# An antibody against the helices of a DUF465 protein

The target is a DUF465 domain-containing protein from Cupriavidus, or possibly one domain of it. Its binding site lies on helices that mix charged side chains with nonpolar patches.

Target sequence: MHPALEVTRNIEEDLEDLDETDQAIERLGKRIDAQQQRIAHLKRDGIASETAEQIRANMCDSLKELIMHRALVMHAITYRH

The starting binder is an antibody Fv: VH: EVQLQQSGAELVRPGALVKLSCKASGFSIIVSDIHWVKQRPEQGLELIGWIQAFGGLTIYDPKFQDKASITADTSSNTAYLQLSSLTSEDTAVYYCAREGKDNQFYWGQGTTLTVSS VL: DIKMTQSPSSMSASLGESVTITCKASRDVSIFISWYQQKPWKSPKTLIYYASMLADGVPSRFSGSGSGQDYSLTISSLESDDTATYYCLQQFYDPLTFGSGTKLELK

Modelled complex:
Amino acid sequence: MHPALEVTRNIEEDLEDLDETDQAIERLGKRIDAQQQRIAHLKRDGIASETAEQIRANMCDSLKELIMHRALVMHAITYRH
Amino acid sequence: EVQLQQSGAELVRPGALVKLSCKASGFSIIVSDIHWVKQRPEQGLELIGWIQAFGGLTIYDPKFQDKASITADTSSNTAYLQLSSLTSEDTAVYYCAREGKDNQFYWGQGTTLTVSS
Amino acid sequence: DIKMTQSPSSMSASLGESVTITCKASRDVSIFISWYQQKPWKSPKTLIYYASMLADGVPSRFSGSGSGQDYSLTISSLESDDTATYYCLQQFYDPLTFGSGTKLELK
């Protein structure tokens, strides 16, 4: 009974966490696309792009982490509710 | 309700290092983007950079790359701005802001930093 | 990086008038523009997001418009409480960049 009573996190709070995670994924996805456009501009202008490419790679790594986080949030929702 | 509570005013000497804090309540910083913004006296807003704590992603404006270090502690739900090699040009109010749903900024109250010899 | 050209830098207007503040981005920012109001010694307050969407609790006399590189904030039926500095922010390209601000004074 204790674990069930400690379901103080109602479904609405869990769904809010999922929505915030989905918003973060969308924001980062758009940033990655914008970063690729920046890299293309640097290359067209003959400017070194290695730093910008590393930033994009870091963004992609973080996107993978966010997607994994989303799966954990979904699992918690399924387990709890 | 979403709140960002920033640390108190700082008076420091040139060449010092300072670490400002921004504690979140009403949301988790894990998947939020926490921005830091500088405003010198009677000047405009300048974005320093931001962190997404999950995965440790940080992005800086190049002007601040060698001045600022942004970190987060997800266990305390707190973001930090560290400023090094302080000069009078670093005297400013520093805001943290959450970029969340709909790319809206939710601002902290600001921290005044004074660098004085 | 994106340069945000905000104009005018300052203006005076009478109660009840309508004013328009503009921001031009150096590249297409795809409606990722937000507008902020800042009063002395206060944190900025969100007015508009996604170029035209009114933030919660903001009076409908504030409106935003624009697309591509050209965006504007219109304040109709000016009230004395509208005395503030207004900033645009582009949120499409990193680093995110603010306009230089517009100081609005009511007579």
């Amino acid at each position: 009974m204790h674990p069930a009573l400690e379901v103080t996190r109602n479904i609405e709070e869990d769904l809010e966490d999922l929505d915030e995670t989905d918003q973060a994924i969308e924001r980062l996805g758009k940033r990655i696309d914008a970063q690729q456009q920046r890299i293309a501009h640097l290359k067209r202008d003959g400017i070194a792009s290695e730093t910008a490419e590393q930033i994009r790679a870091n963004m992609c790594d973080s996107l993978k982490e966010l997607i994994m986080h989303r799966a954990l949030v979904m699992h918690a929702i399924t387990y709890r509710h | 309700e979403v709140q960002l509570q920033q640390s108190g005013a700082e008076l420091v000497r040139p060449g010092a290092l300072v670490k400002l804090s921004c504690k979140a309540s009403g949301f988790s910083i894990i998947v939020s983007d926490i921005h830091w913004v500088k405003q010198r006296p009677e000047q405009g807003l300048e974005l320093i950079g931001w962190i997404q704590a999950f995965g440790g992603l940080t992005i800086y404006d190049p002007k601040f790359q060698d001045k600022a270090s942004i970190t987060a502690d997800t266990s305390s739900n707190t973001a930090y701005l560290q400023l090094s090699s302080l000069t009078s040009e670093d005297t400013a109010v520093y805001y943290c802001a959450r970029e969340g749903k709909d790319n809206q900024f939710y601002w902290g109250q600001g921290t005044t930093l004074t660098v004085s010899s | 990086d994106i340069k945000m050209t905000q104009s005018p830098s300052s203006m005076s207007a009478s109660l009840g008038e309508s004013v328009t503040i503009t921001c031009k981005a150096s590249r297409d920012v795809s409606i990722f523009i937000s507008w902020y109001q800042q009063k002395p010694w206060k944190s900025p307050k969100t007015l508009i997001y996604y170029a035209s969407m009114l933030a919660d609790g903001v009076p409908s006399r504030f409106s935003g418009s624009g697309s591509g590189q050209d965006y504007s904030l219109t304040i109709s039926s000016l009230e004395s409480d509208d005395t503030a500095t207004y900033y645009c922010l582009q949120q499409f390209y990193d680093p995110l960049t603010f306009g230089s601000g517009t100081k609005l004074e009511l007579k």

Heavy and light chain residues carry the prefixes H: and L:, target residues carry none, and numbering is sequential along each chain. All structures and changes in binding here are computed, not measured.

## The heavy chain loops and their light chain neighbours

What does V to S at position H:31, in CDR-H1, do to the starting design? Predicted affinity falls sharply. H:V31 rests against E20 and L66 while its backbone hydrogen-bonds to R27; with serine, no reliable complex emerges. The smaller, polar side chain probably gives up nonpolar packing that nothing in this variant replaces.

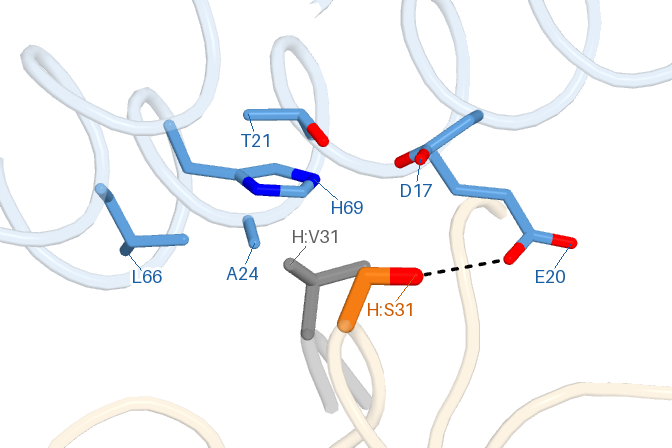
V to S at position H:31 near E20, T21 and L66, with the old side chain gray, the new one orange and target residues blue. In every panel, a dashed line is a polar contact in that particular model; the text goes by what most predictions agree on, which may be fewer bonds.

How about I to L at position H:59, G to A at H:100 and R to V at L:27? This variant comes out behind in the prediction. H:L59 fits more closely against I55, but H:100 loses its backbone hydrogen bond to R27, and L:27 its hydrogen bond to H41. Elsewhere, H:N103 leaves R27 and the salt bridge from L:D1 to R38 breaks. These losses plausibly outweigh the new packing.

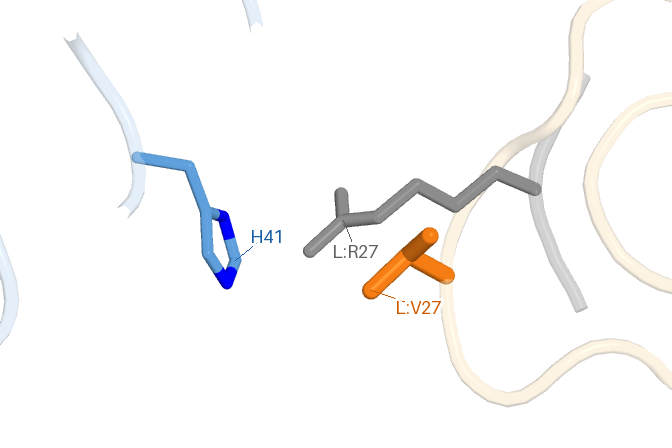
R to V at position L:27, beside H41.

What follows from F to D at position H:54, K to T at H:101 and R to T at L:27? The result is far inferior by the score. Originally, H:F54 covers E65, L66 and H69, H:K101 pairs with D19, and L:R27 bonds to H41. The variant cannot be placed with confidence. Aspartate beside acidic E65 is one suspect among the three mutations.

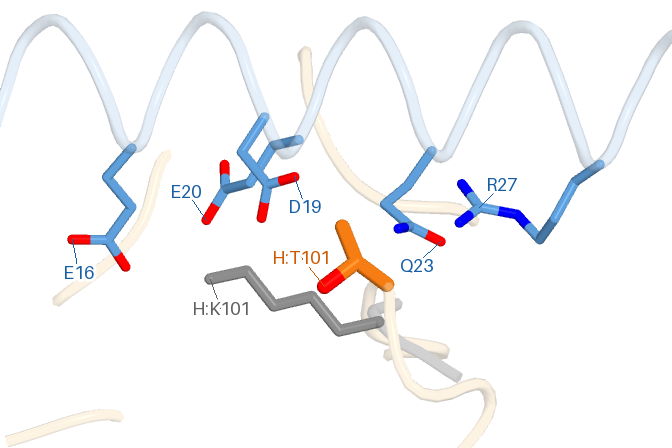
K to T at position H:101 near D19 and Q23, overlaid on the earlier design's pose.

And D to N at position H:33, alone? Predicted affinity decreases steeply. In CDR-H1, H:D33 forms salt bridges with R27 and R31, and its replacement leaves the pose uncertain. Asparagine has nearly the same shape but no charge, so the negative charge is probably what these arginines need.

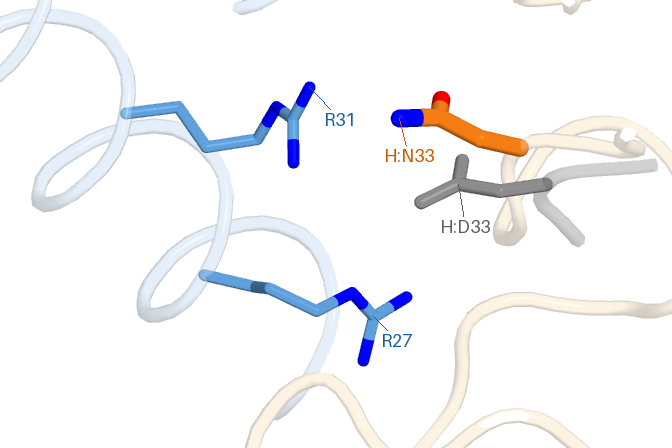
D to N at position H:33, with R27 and R31.

## CDR-H2 and the edges of the site

Where do F to M at position H:54, N to P at H:103 and D to W at L:94 lead? Predicted affinity falls. Methionine keeps the contacts with E65, L66 and H69, but proline lets go of R27. In CDR-L3, tryptophan gives up the salt bridge to R31 and only grazes Q35, R38 and I55. The lost charge pair is a likely cause, though it is not tested separately.

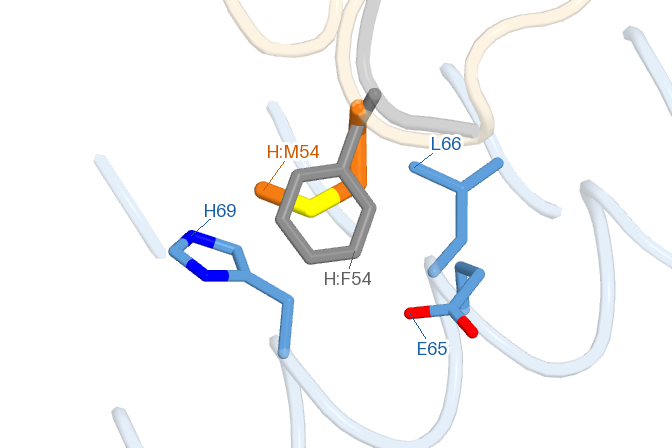
F to M at position H:54, with E65, L66 and H69.

What if G to K at position H:55 joins L to R at H:57 and G to A at H:100? The prediction puts this variant far behind. In the starting design, H:G55 lies near S62 and E65, H:L57 nestles against N58, M59 and S62, and the H:G100 backbone bonds to R27. No convincing pose remains. Long, positive side chains may crowd CDR-H2, although the alanine could also contribute.

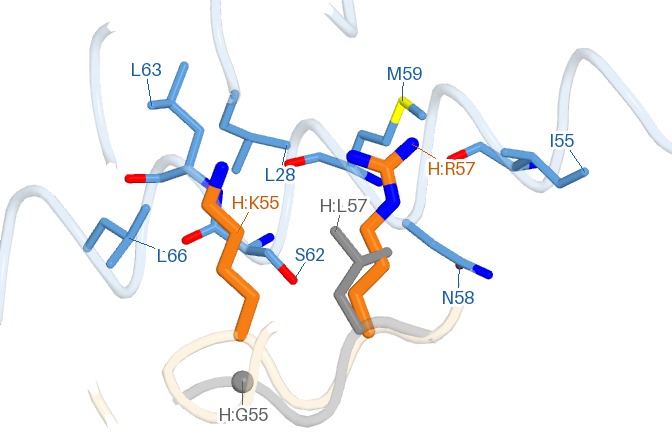
L to R at position H:57 and G to K at H:55 near N58, M59 and S62, overlaid on the earlier pose.

How do F to L at position H:54, R to G at L:27 and Y to H at L:93 fare? Predicted affinity rises, and all three mutations pass into the running best. Leucine reaches E65, L66 and H69, just as phenylalanine does. Glycine abandons H41, while histidine loses tyrosine's hydrogen bond to Q37 and only brushes A34. Leucine may fit its patch more comfortably, but the contacts do not explain the gain.

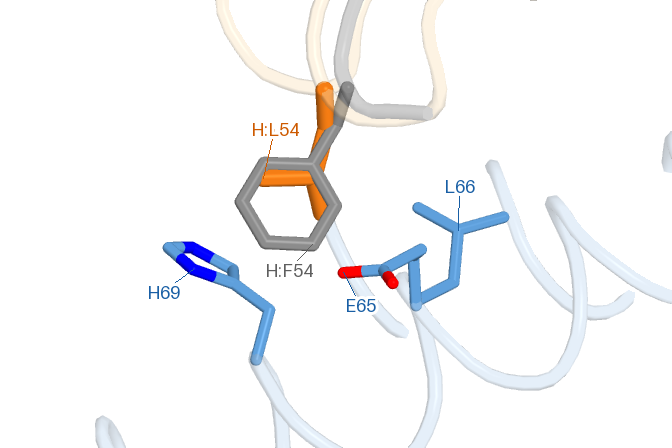
F to L at position H:54, against E65, L66 and H69.

## Around the target's central arginines

What happens with V to T at position H:31, S to D at H:32 and K to P at H:101? Predicted affinity falls far below that of the running best. There, H:V31 meets E20, L66 and H69, H:S32 skims R27, and H:K101 leans on Q23. The variant has no dependable pose. Added polarity in CDR-H1 or proline's constraint on the CDR-H3 backbone could be responsible.

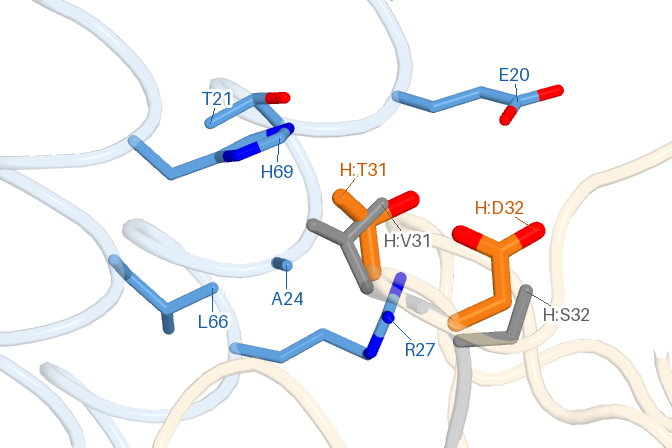
V to T at position H:31 and S to D at H:32 near E20, R27 and L66, overlaid on the earlier pose.

What about V to D at position H:31, D to Y at H:33 and H to D at L:93? By the score, the variant is greatly inferior, and its placement is unresolved. It puts an acid where valine meets E20, removes the acid paired with R27 and R31, and adds a charge near nonpolar A34. Given the earlier asparagine result, losing H:D33 may be enough to explain this.

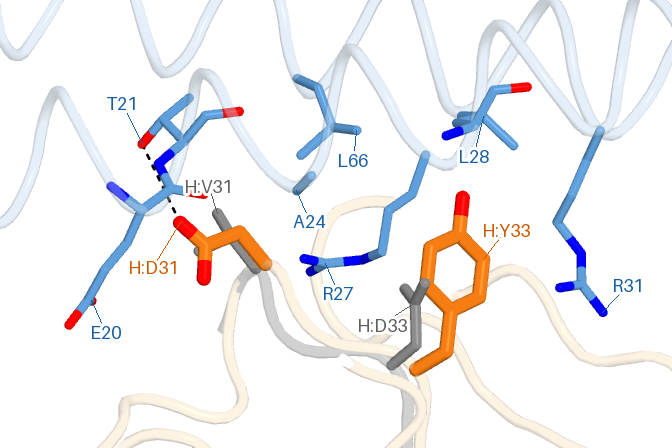
V to D at position H:31 and D to Y at H:33, with E20, R27, R31 and L66.

What comes of L to I at position H:57, G to L at H:100 and L to G at L:96? Predicted affinity decreases greatly. Isoleucine holds N58 and M59 but loses S62, H:100 loses its backbone bond to R27, and L:96 gives up a faint contact with R31. H:V31 also slips off H69. New contacts from L:Y50 to K30 and L:F92 to Q37 do not compensate. Perhaps bulk at H:100 shifts the interface.

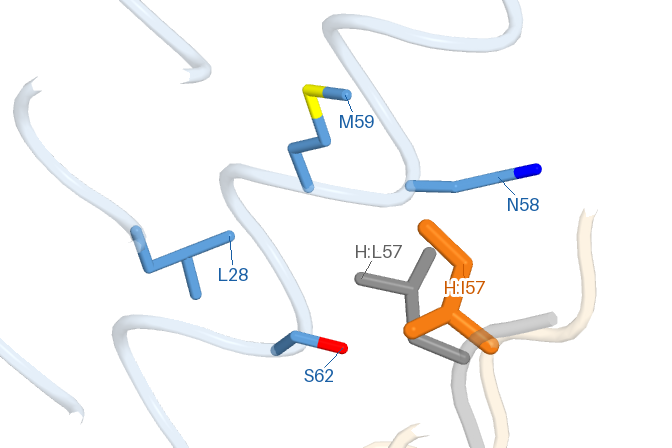
L to I at position H:57, with L28, N58, M59 and S62.

How does the running best respond to L to N at position H:54, G to D at H:55 and K to E at H:101? The variant comes out far behind in the prediction, with no trustworthy pose. A polar amide replaces the leucine on L66, and new acids occupy positions near E65 and D19. Lost packing and charge repulsion are both reasonable guesses.

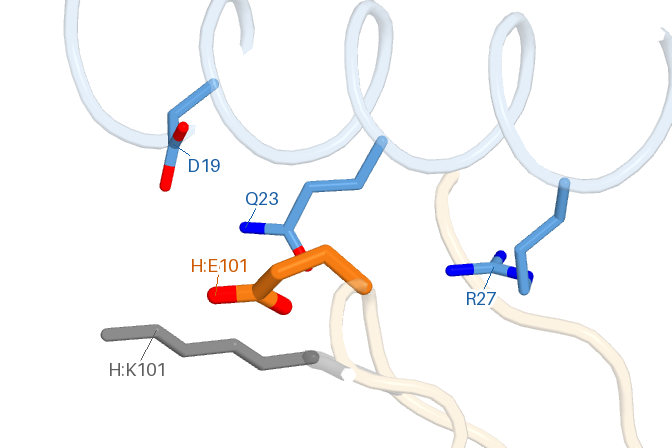
K to E at position H:101 near D19, Q23 and R27, overlaid on the earlier pose.

What if V to S at position H:31 returns, with A to P at H:53 and N to S at H:103? Predicted affinity is about level, and the running best stays. H:S31 trades valine's packing for a hydrogen bond to T21, and H:S103 bonds to K30. H:P53 makes no lasting contact, while H:Q52 leaves L66. The new bonds may offset the lost packing, so the cost of serine at H:31 appears to depend on its surroundings.

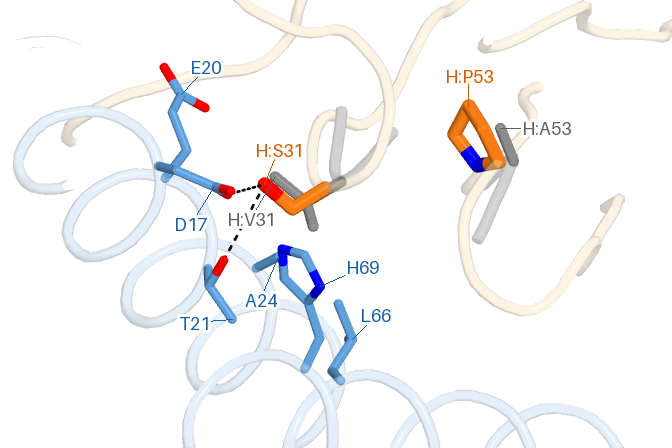
V to S at position H:31 and A to P at H:53, with E20, T21 and L66.

## The light chain loops and the L66 patch

What does H to F at position L:93 do alone? Predicted affinity increases, making this variant the running best. Histidine hardly reaches A34, whereas phenylalanine settles against it. Alanine offers just a methyl group, which probably suits a nonpolar ring better than a polar one.

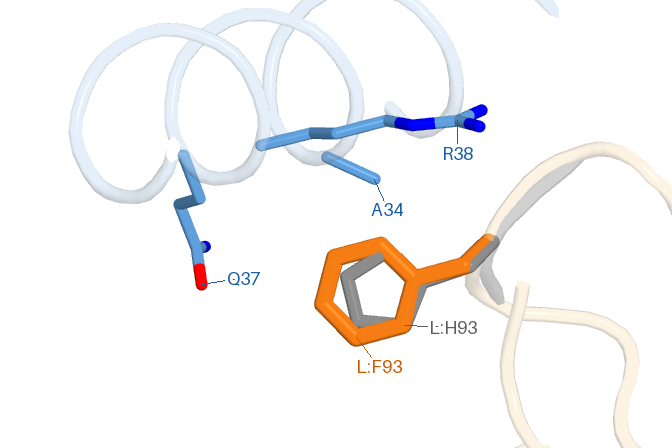
H to F at position L:93, with A34, Q37 and R38.

And G to R at position L:27, restoring the original CDR-L1 residue? The prediction is essentially unchanged, so glycine stays. Arginine regains its packing and hydrogen bond with H41, while the L:Q91 backbone loses a bond to K30. These effects may cancel, and the earlier gain probably owes little to removing this arginine.

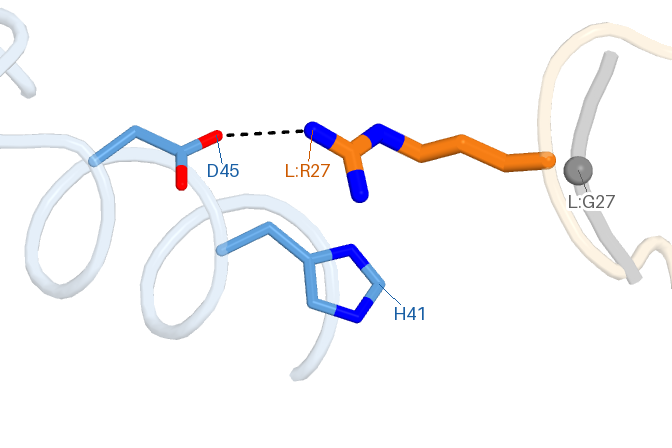
G to R at position L:27, near H41 and D45.

What is the effect of L to Y at position H:54? Predicted affinity falls steeply, and leucine is retained. Tyrosine keeps L66 but loses E65 and H69, and the bond from L:Q91 to K30 disappears. Since phenylalanine reaches the whole patch in the starting design, the added hydroxyl may be what is hard to accommodate.

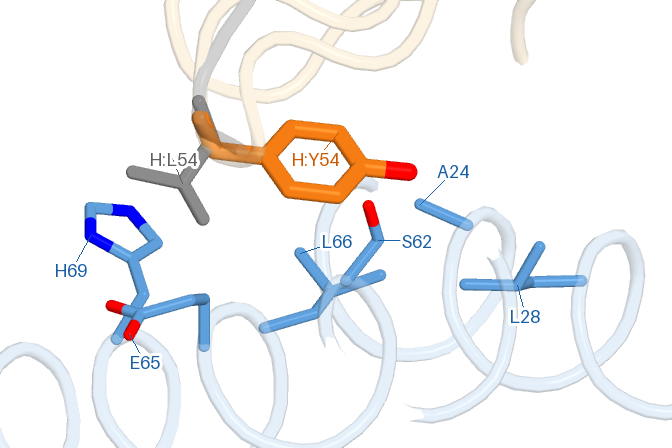
L to Y at position H:54, with S62, E65, L66 and H69.

## The interface as a whole

The best design carries F to L at position H:54, R to G at L:27 and Y to F at L:93, reached by way of histidine. Its predicted affinity is far above that of the start, and its interface is modelled with confidence.

Final sequence: VH: EVQLQQSGAELVRPGALVKLSCKASGFSIIVSDIHWVKQRPEQGLELIGWIQALGGLTIYDPKFQDKASITADTSSNTAYLQLSSLTSEDTAVYYCAREGKDNQFYWGQGTTLTVSS VL: DIKMTQSPSSMSASLGESVTITCKASGDVSIFISWYQQKPWKSPKTLIYYASMLADGVPSRFSGSGSGQDYSLTISSLESDDTATYYCLQQFFDPLTFGSGTKLELK

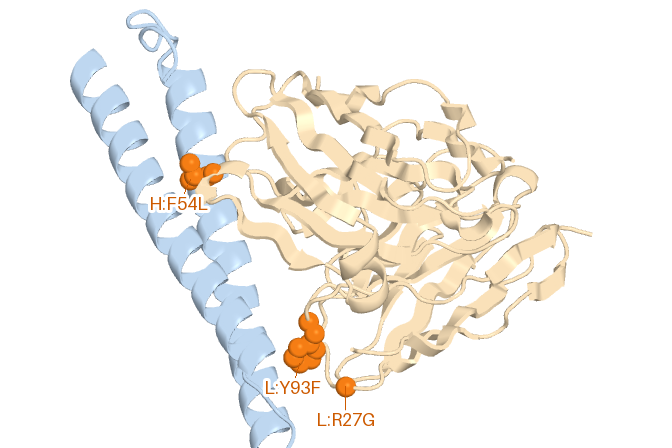
The final complex, with the target pale blue, the binder pale orange and side chains that differ from the start as orange spheres.

What does this target want from a binder? The predictions favor acids facing its central arginines. The clearest case is H:D33, paired with R27 and R31, supported by H:E99 and L:D94 on R31.

Around that charged centre, they favor nonpolar side chains: leucine at H:54 on E65, L66 and H69, phenylalanine at L:93 on A34, and valine at H:31, where serine is tolerated only alongside other changes. Keeping H:L57, H:G100 and H:K101 also looks prudent, though that evidence comes from combined mutations. Position L:27 accepts glycine or arginine about equally.

The predictions argue against neutralizing H:D33 or placing tyrosine at H:54 and, less directly, against adding charges to the tip of CDR-H2 or bulk at H:100.